# Nanobody substitutions against a Bacillus cereus group winged helix-turn-helix protein

Target, a winged helix-turn-helix domain-containing protein (possibly one domain of it): RELHVDSDAYKVYVNKVEVPLTTKEFEILQLLLQNEKKVLTRENILEKIWGYEYAGDTRMIDTHMKNIRKKLDIPYIKTVKGIGYKIDE

Starting nanobody: QVQLVESGGGLVQAGGSLRLSCAASGSDFVIEIMGWYRQAPGKQRELVAAIDSDGYTLYADSVKGRFTLSRDNAKNTVYLQMNSLKPEDTAVYYCNVEDYGEYWGQGTQVTVSS

Backbone model:
């Protein structure tokens, strides 16, 4: 598997090359990896990453996901239309 | 290399308004996510509001309905309109941008007197 995550260092590697992610991008990726094959809704992701004290357009999650996909260029992050996102090989 | 220039802070009476602005330079592209954090003395820095390049926003519940975040994509500039200000809004406000990296402004003081 070309993706390697160092959770202690907040670093991610693709084919042994470090890919710089923002803190929120890393946390979202880590959340998806911790829940592999499970669909996380946009609301679940927002609550886990920003907490219950924030409100807004869950479409902000789509923007973060677009950036993660662009930076990592891996096929594992799947959109489940109308529901959310998952990591599934 | 992105540089952030913040302006618009100051002293204001409770119930008043201020408008913060933050201009990002050094990027040839529209920055995807821009926003504001704040930190009051003795407290942790907290997100106030964020806005993406499409105009979708996220607000802290404590400011929703009082603060409005907007942006000018041509200038990579974000504006925070703060209305109905309360003494508990007193903090240093930091501009934040997320693109290939994570960048922070130097902070601007907002003080709301009772």
């Amino acid at each position: 598997r070309e993706l390697h995550v160092d959770s202690d260092a907040y670093k991610v590697y693709v084919n042994k090359v470090e890919v710089p992610l923002t803190t929120k991008e890393f946390e979202i990726l880590q959340l998806l990896l911790q829940n592999e094959k499970k669909v996380l809704t946009r609301e679940n992701i927002l609550e886990k990453i920003w907490g219950y004290e924030y409100a807004g357009d869950t479409r902000m999650i789509d923007t973060h996901m677009k950036n993660i996909r662009k930076k990592l260029d891996i096929p594992y992050i799947k959109t489940v239309k109308g529901i959310g996102y998952k990591i599934d090989e | 290399q992105v540089q952030l220039v913040e302006s618009g802070g100051g002293l204001v009476q409770a119930g008043g308004s201020l408008r913060l602005s933050c201009a990002a330079s050094g990027s040839d592209f529209v920055i995807e996510i821009m926003g504001w954090y704040r930190q009051a003395p003795g407290k942790q820095r907290e997100l106030v509001a964020a806005i993406d390049s499409d105009g979708y926003t996220l607000y802290a519940d404590s400011v929703k309905g009082r603060f409005t975040l907007s942006r000018d994509n041509a200038k990579n500039t974000v504006y925070l309109q703060m209305n109905s200000l309360k003494p508990e809004d007193t903090a240093v406000y930091y501009c934040n941008v997320e693109d290939y990296g994570e960048y922070w402004g130097q902070g601007t003081q907002v003080t709301v007197s009772s």

The starting binder lays CDR2 and nearby framework along target E53 to D57, beside L46 and W50. CDR1 and CDR2 meet the target helix bearing R59, M60, T63, H64 and K66, while CDR3 reaches T22, T23 and K71. Numbering is sequential along each chain, with no antibody scheme. All structures and binding effects here are computed, not measured.

## L58E and G101S

Binder L58, in CDR2, packs against target L46, W50, Y54 and A55, while G101, in CDR3, grazes target T22. For this variant, predicted binding is lower than for the starting design. No reliable pose emerges. Putting a carboxylate in a hydrophobic patch is a plausible cost, though the serine may contribute.

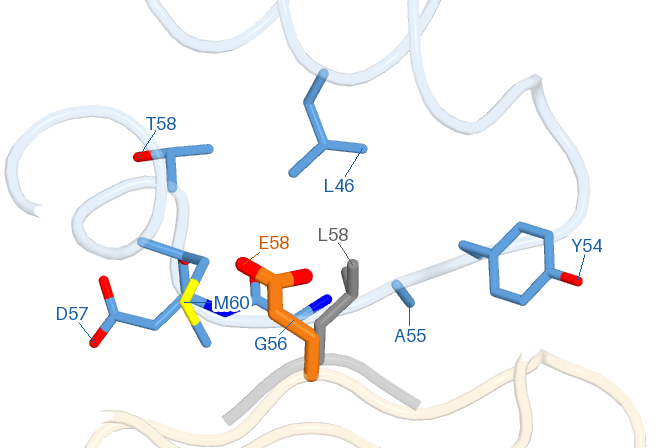
L58E laid onto the earlier pose near target L46, Y54 and A55, with the old side chain gray, the new one orange and target residues blue. Here and below, any dashes link polar atoms that lie close in one sampled model; some don't hold up in repeat predictions, and the text doesn't count them.

## Y100V, G101T and E102D

In CDR3, Y100 brushes target P20, K70 and K71, G101 grazes T22, and E102 rests on T22 and T23, hydrogen bonding to the latter's side chain and backbone. Modelled binding after these substitutions is improved, and the variant becomes the running best.

Binder V100 packs on target P20 and makes a backbone hydrogen bond to K71, T101 lightly touches P20 to T22, and D102 keeps the glutamate's contacts. Binder E98 also gains a hydrogen bond to target H64. The loop probably seats more closely, but the credit cannot be divided.

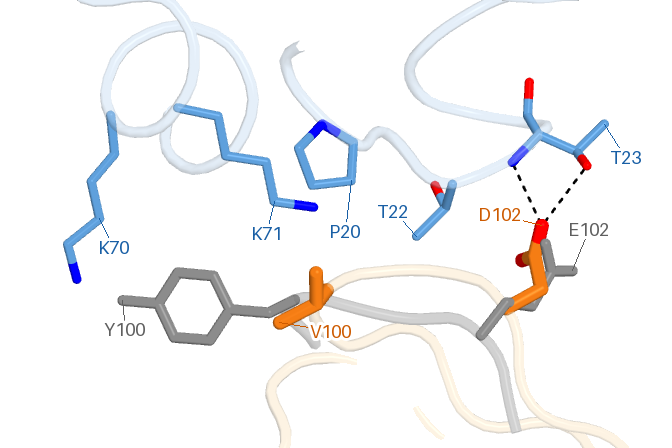
E102D and Y100V beside target P20, T22, T23 and K71.

## D102H

Binder D102 holds target T23 through two hydrogen bonds. The thing to know about D102H is that it weakens the predicted interaction. Histidine finds no lasting contact, and the binder adopts another pose. T23 begins a helix, where exposed backbone NH groups suit a carboxylate, so an anchor has probably been lost.

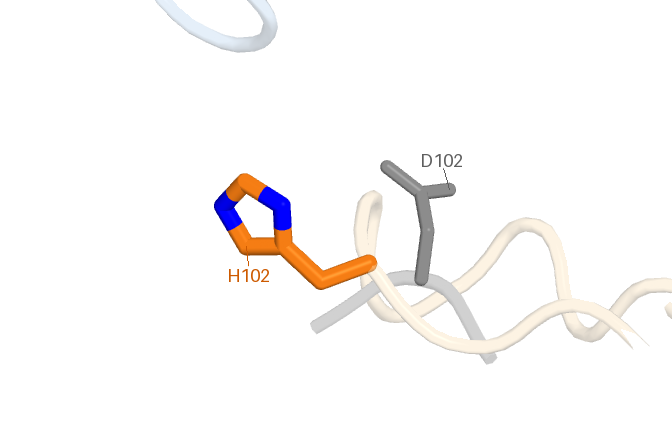
D102H, with the old binder laid onto the new pose and no target residue near enough to draw.

## T101S

Binder T101 only skims target P20, L21 and T22. If tested, T101S is expected to come out behind the running best. Serine keeps no steady contact. Such light contacts explain little, although threonine's branched side chain may help shape CDR3.

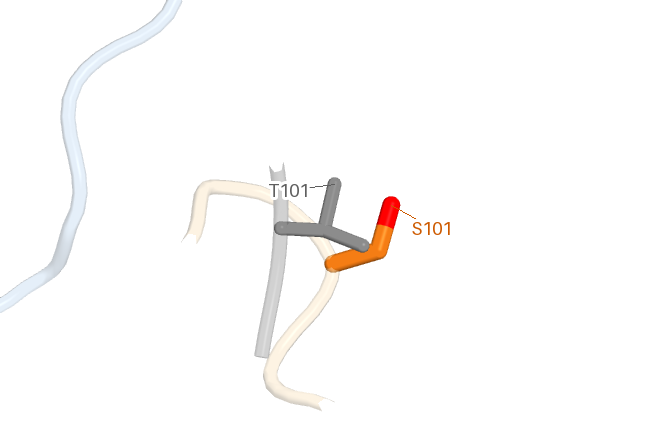
T101S, with the old binder laid onto the new pose and no target residue in range.

## T57S, L58V and T101G

Binder T57 pairs backbone to backbone with target D57, L58 fills the patch by target W50, and T101 skims P20 to T22. For this combination, computed binding is lower, and the binder's placement becomes uncertain. Each substitution trims a side chain, so lost packing and looser loops are both possible causes.

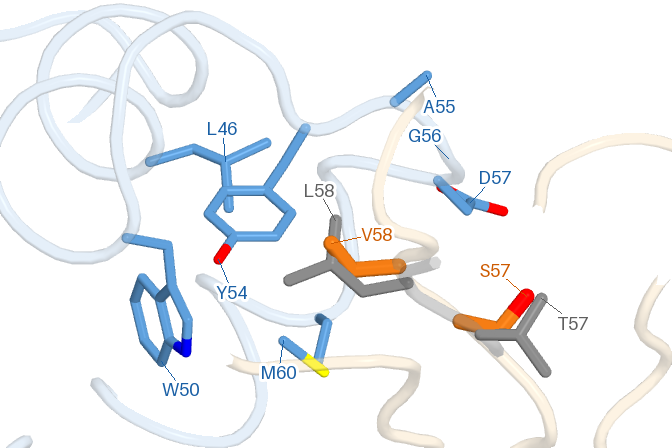
L58V and T57S near target L46, W50, Y54 and D57.

## D52K

Binder D52, in CDR2, packs on target M60 and T63 and hydrogen bonds to T63. Predicted binding after D52K is reduced. Lysine retains that bond and the M60 contact, but other links go: binder I33 to target H64, binder L58 to target A55, and binder T57's backbone bond to target D57. A longer, positive side chain near target R59 may nudge the neighbouring segments away.

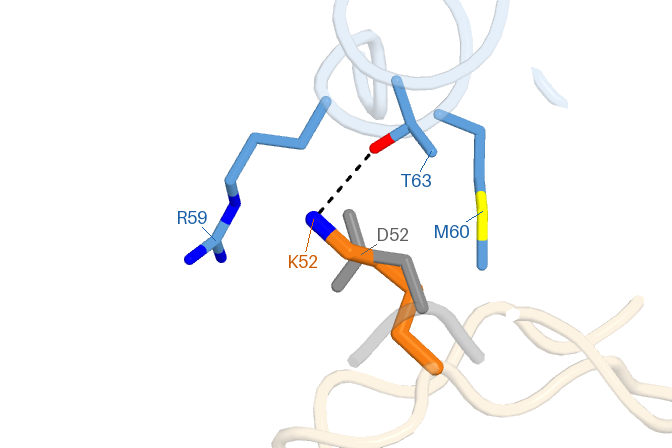
D52K beside target R59, M60 and T63.

## D102L

This substitution replaces the binder carboxylate bonded to target T23 with a hydrocarbon of similar shape. In the model, D102L greatly weakens the interaction and leaves no dependable pose. Leucine's side chain cannot hydrogen bond, which suggests that polar chemistry matters here more than filling space.

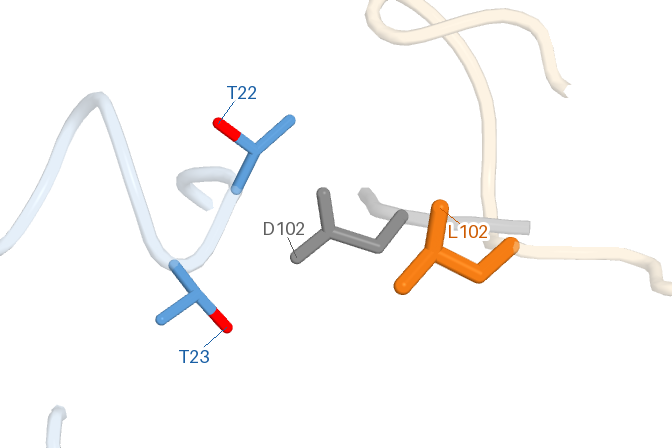
D102L beside target T22 and T23.

## I33M and V100Y

Binder I33, in CDR1, sits against target M60, T63 and H64, while V100 packs on P20 and bonds through its backbone to K71. This pair is predicted to fall behind the running best. The pose changes: M33 keeps the same partners, but Y100 gives up valine's contacts for a backbone hydrogen bond to target T23. That points toward CDR3, without clearing the methionine.

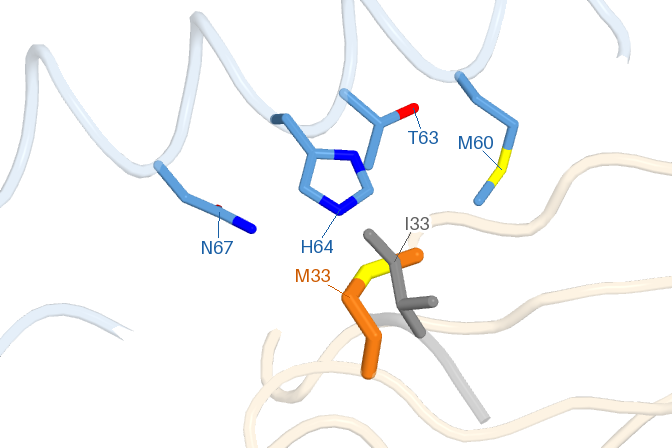
I33M against target M60, T63, H64 and N67.

## L58Y and Y59F

Binder L58 occupies the hydrophobic patch, and Y59 pairs its backbone with target A55. For the two substitutions together, modelled binding is lower.

Binder Y58 leaves the patch for target D57, R59 and M60, hydrogen bonding to T63, while F59 loses the backbone pairing. The whole binder slides: its E32 salt bridge moves from target K66 to K70, and its D61 backbone now pairs with target A55. The ring at 58 may be too large for leucine's place, though it is not tried alone.

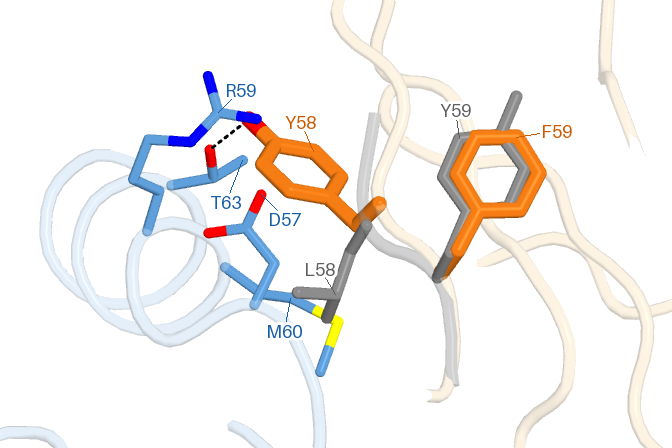
L58Y and Y59F, with the old binder laid onto the new pose, near target D57, R59, M60 and T63.

## V100F

Binder V100 lies against target P20, its backbone bonded to K71. Predicted binding after V100F is sharply reduced, with no trustworthy pose. A compact side chain seems to suit this loop. The starting design does accommodate tyrosine, but with little contact and different neighbours, so the penalty for a ring may depend on the rest of CDR3.

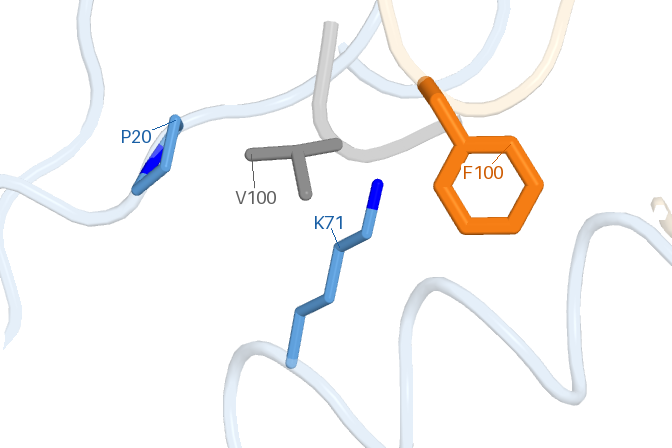
V100F beside target P20 and K71.

## A50I

Binder A50, in CDR2, makes only glancing contact with target M60. The computed effect of A50I is a weaker interaction. Isoleucine packs on target T63, but in a different pose, suggesting that the original arrangement has little room for it.

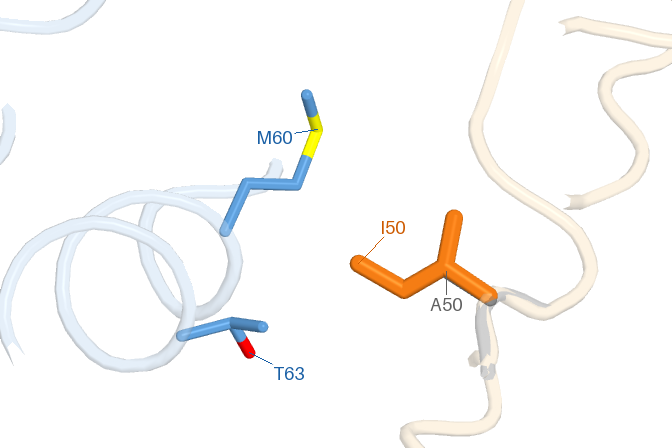
A50I, with the old binder laid onto the new pose, near target M60 and T63.

## D54A

Binder D54, in CDR2, has no lasting contact with the target. D54A is expected to come out ahead of the running best, and it is carried forward. Alanine makes no steady contact either, so the contacts do not explain the gain. An effect on loop shape or overall charge is possible.

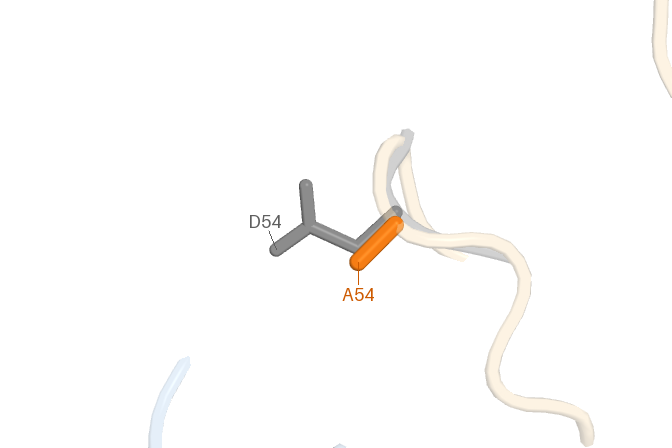
D54A, with no target residue close enough to draw.

## F29S and Y56R

Binder F29, in CDR1, has no steady target partner, and Y56, in CDR2, packs on target D57 and R59. For this pair, predicted binding is higher, making it the running best.

Binder S29 also stays clear of the target. R56 keeps the packing and adds a hydrogen bond to target T63, despite lying near the like charge of R59. Arginine's reach may account for the gain, but the serine's share is unknown.

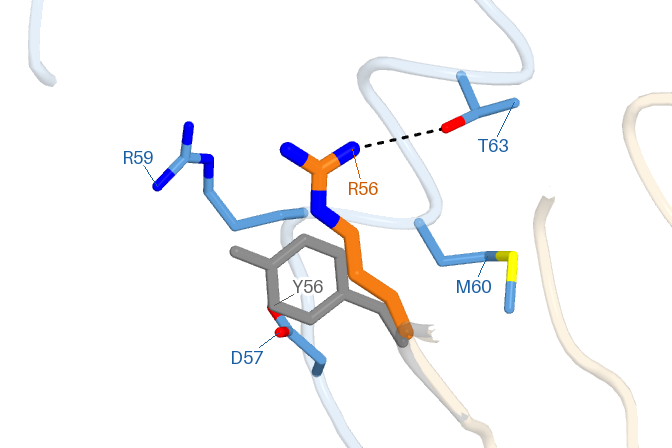
Y56R among target D57, R59, M60 and T63.

## E32I and L58F

Binder E32, in CDR1, forms a salt bridge with target K66, and L58 packs by target L46 and W50. Modelled binding after these substitutions is greatly reduced, and no pose can be assigned with confidence. Isoleucine cannot keep the salt bridge, and phenylalanine may crowd the patch. Either could be responsible.

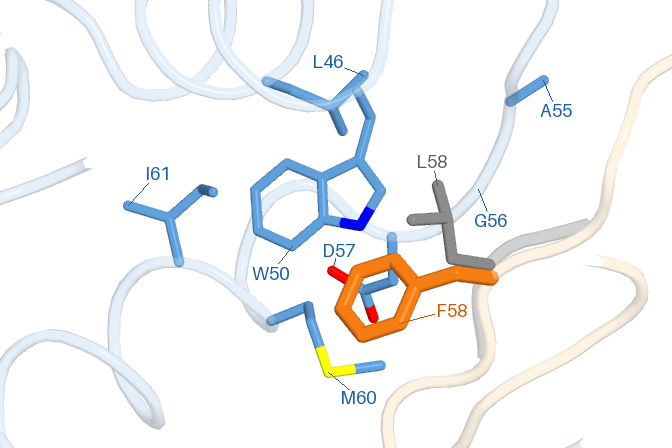
L58F laid onto the earlier pose near target L46, W50, A55 and M60.

## D52A, R56D and D102Y

Binder D52 and R56 both hydrogen bond to target T63, and D102 bonds to target T23. Together, these substitutions severely weaken the predicted interaction, and no reliable pose remains. Polar contacts in two regions are probably disrupted at once, and binder D56 would sit near the like charge of target D57. The separate costs are unknown.

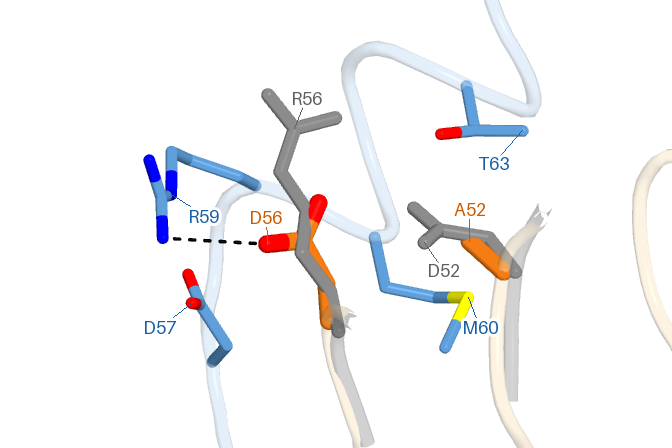
R56D and D52A near target D57, R59, M60 and T63.

## T57Y and D102T

Binder T57 pairs with the backbone of target D57, while D102 touches target T22 and bonds twice to T23. This variant is expected to land far behind the running best.

Binder Y57 preserves the backbone pairing. T102 keeps only the bond to target T23's backbone, and binder E98 loses its bond to target H64. The visible losses are in CDR3, consistent with the other replacements of D102, although the tyrosine may add to them.

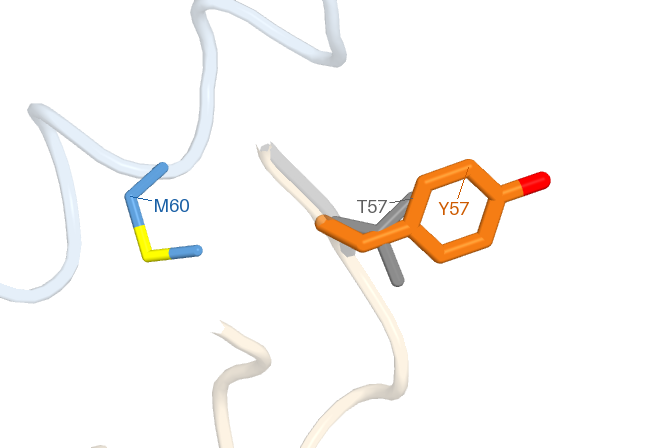
T57Y near target M60.

## The final design and what the target favors

The best design overall carries F29S, D54A, Y56R, Y100V, G101T and E102D. Its predicted binding is far better than the start's, and its modelled interface is confident.

Final nanobody: QVQLVESGGGLVQAGGSLRLSCAASGSDSVIEIMGWYRQAPGKQRELVAAIDSAGRTLYADSVKGRFTLSRDNAKNTVYLQMNSLKPEDTAVYYCNVEDVTDYWGQGTQVTVSS

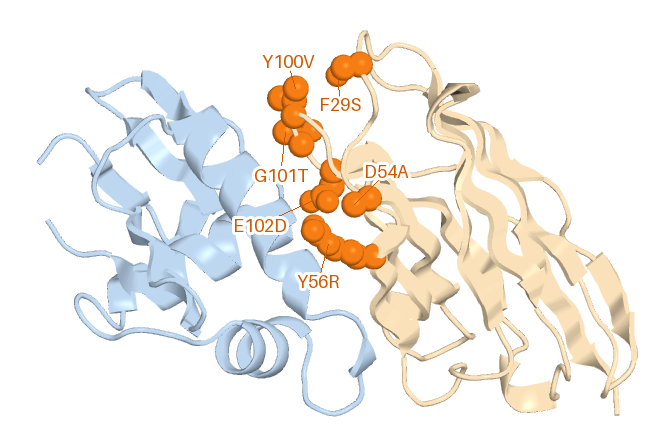
The final complex, with the target pale blue, the binder pale orange and side chains that differ from the start as orange spheres.

The predictions favor a binder that pairs its backbone with the target's, through binder T57, Y59 and D61 to target D57, A55 and E53, with framework L47 and A60 against target Y54. Leucine at binder 58 suits the patch around target L46 and W50. Every variant replacing it fares worse, although each also carries other substitutions.

Along the target helix, the favored arrangement has a small residue at binder 50, hydrophobic I33 against target M60 and H64, D52 and R56 bonded to target T63, and acidic E32 opposite target K66. Alanine is preferred to aspartate at binder 54, for reasons the contacts do not show.

In CDR3, the predictions favor a carboxylate at 102 for target T23, compact valine at 100 for target P20, and threonine over serine at 101, with E98 bonded to target T22 and H64. They argue against losing the acid at binder 102, adding a ring at 100 in this loop, enlarging 50 or placing lysine at 52.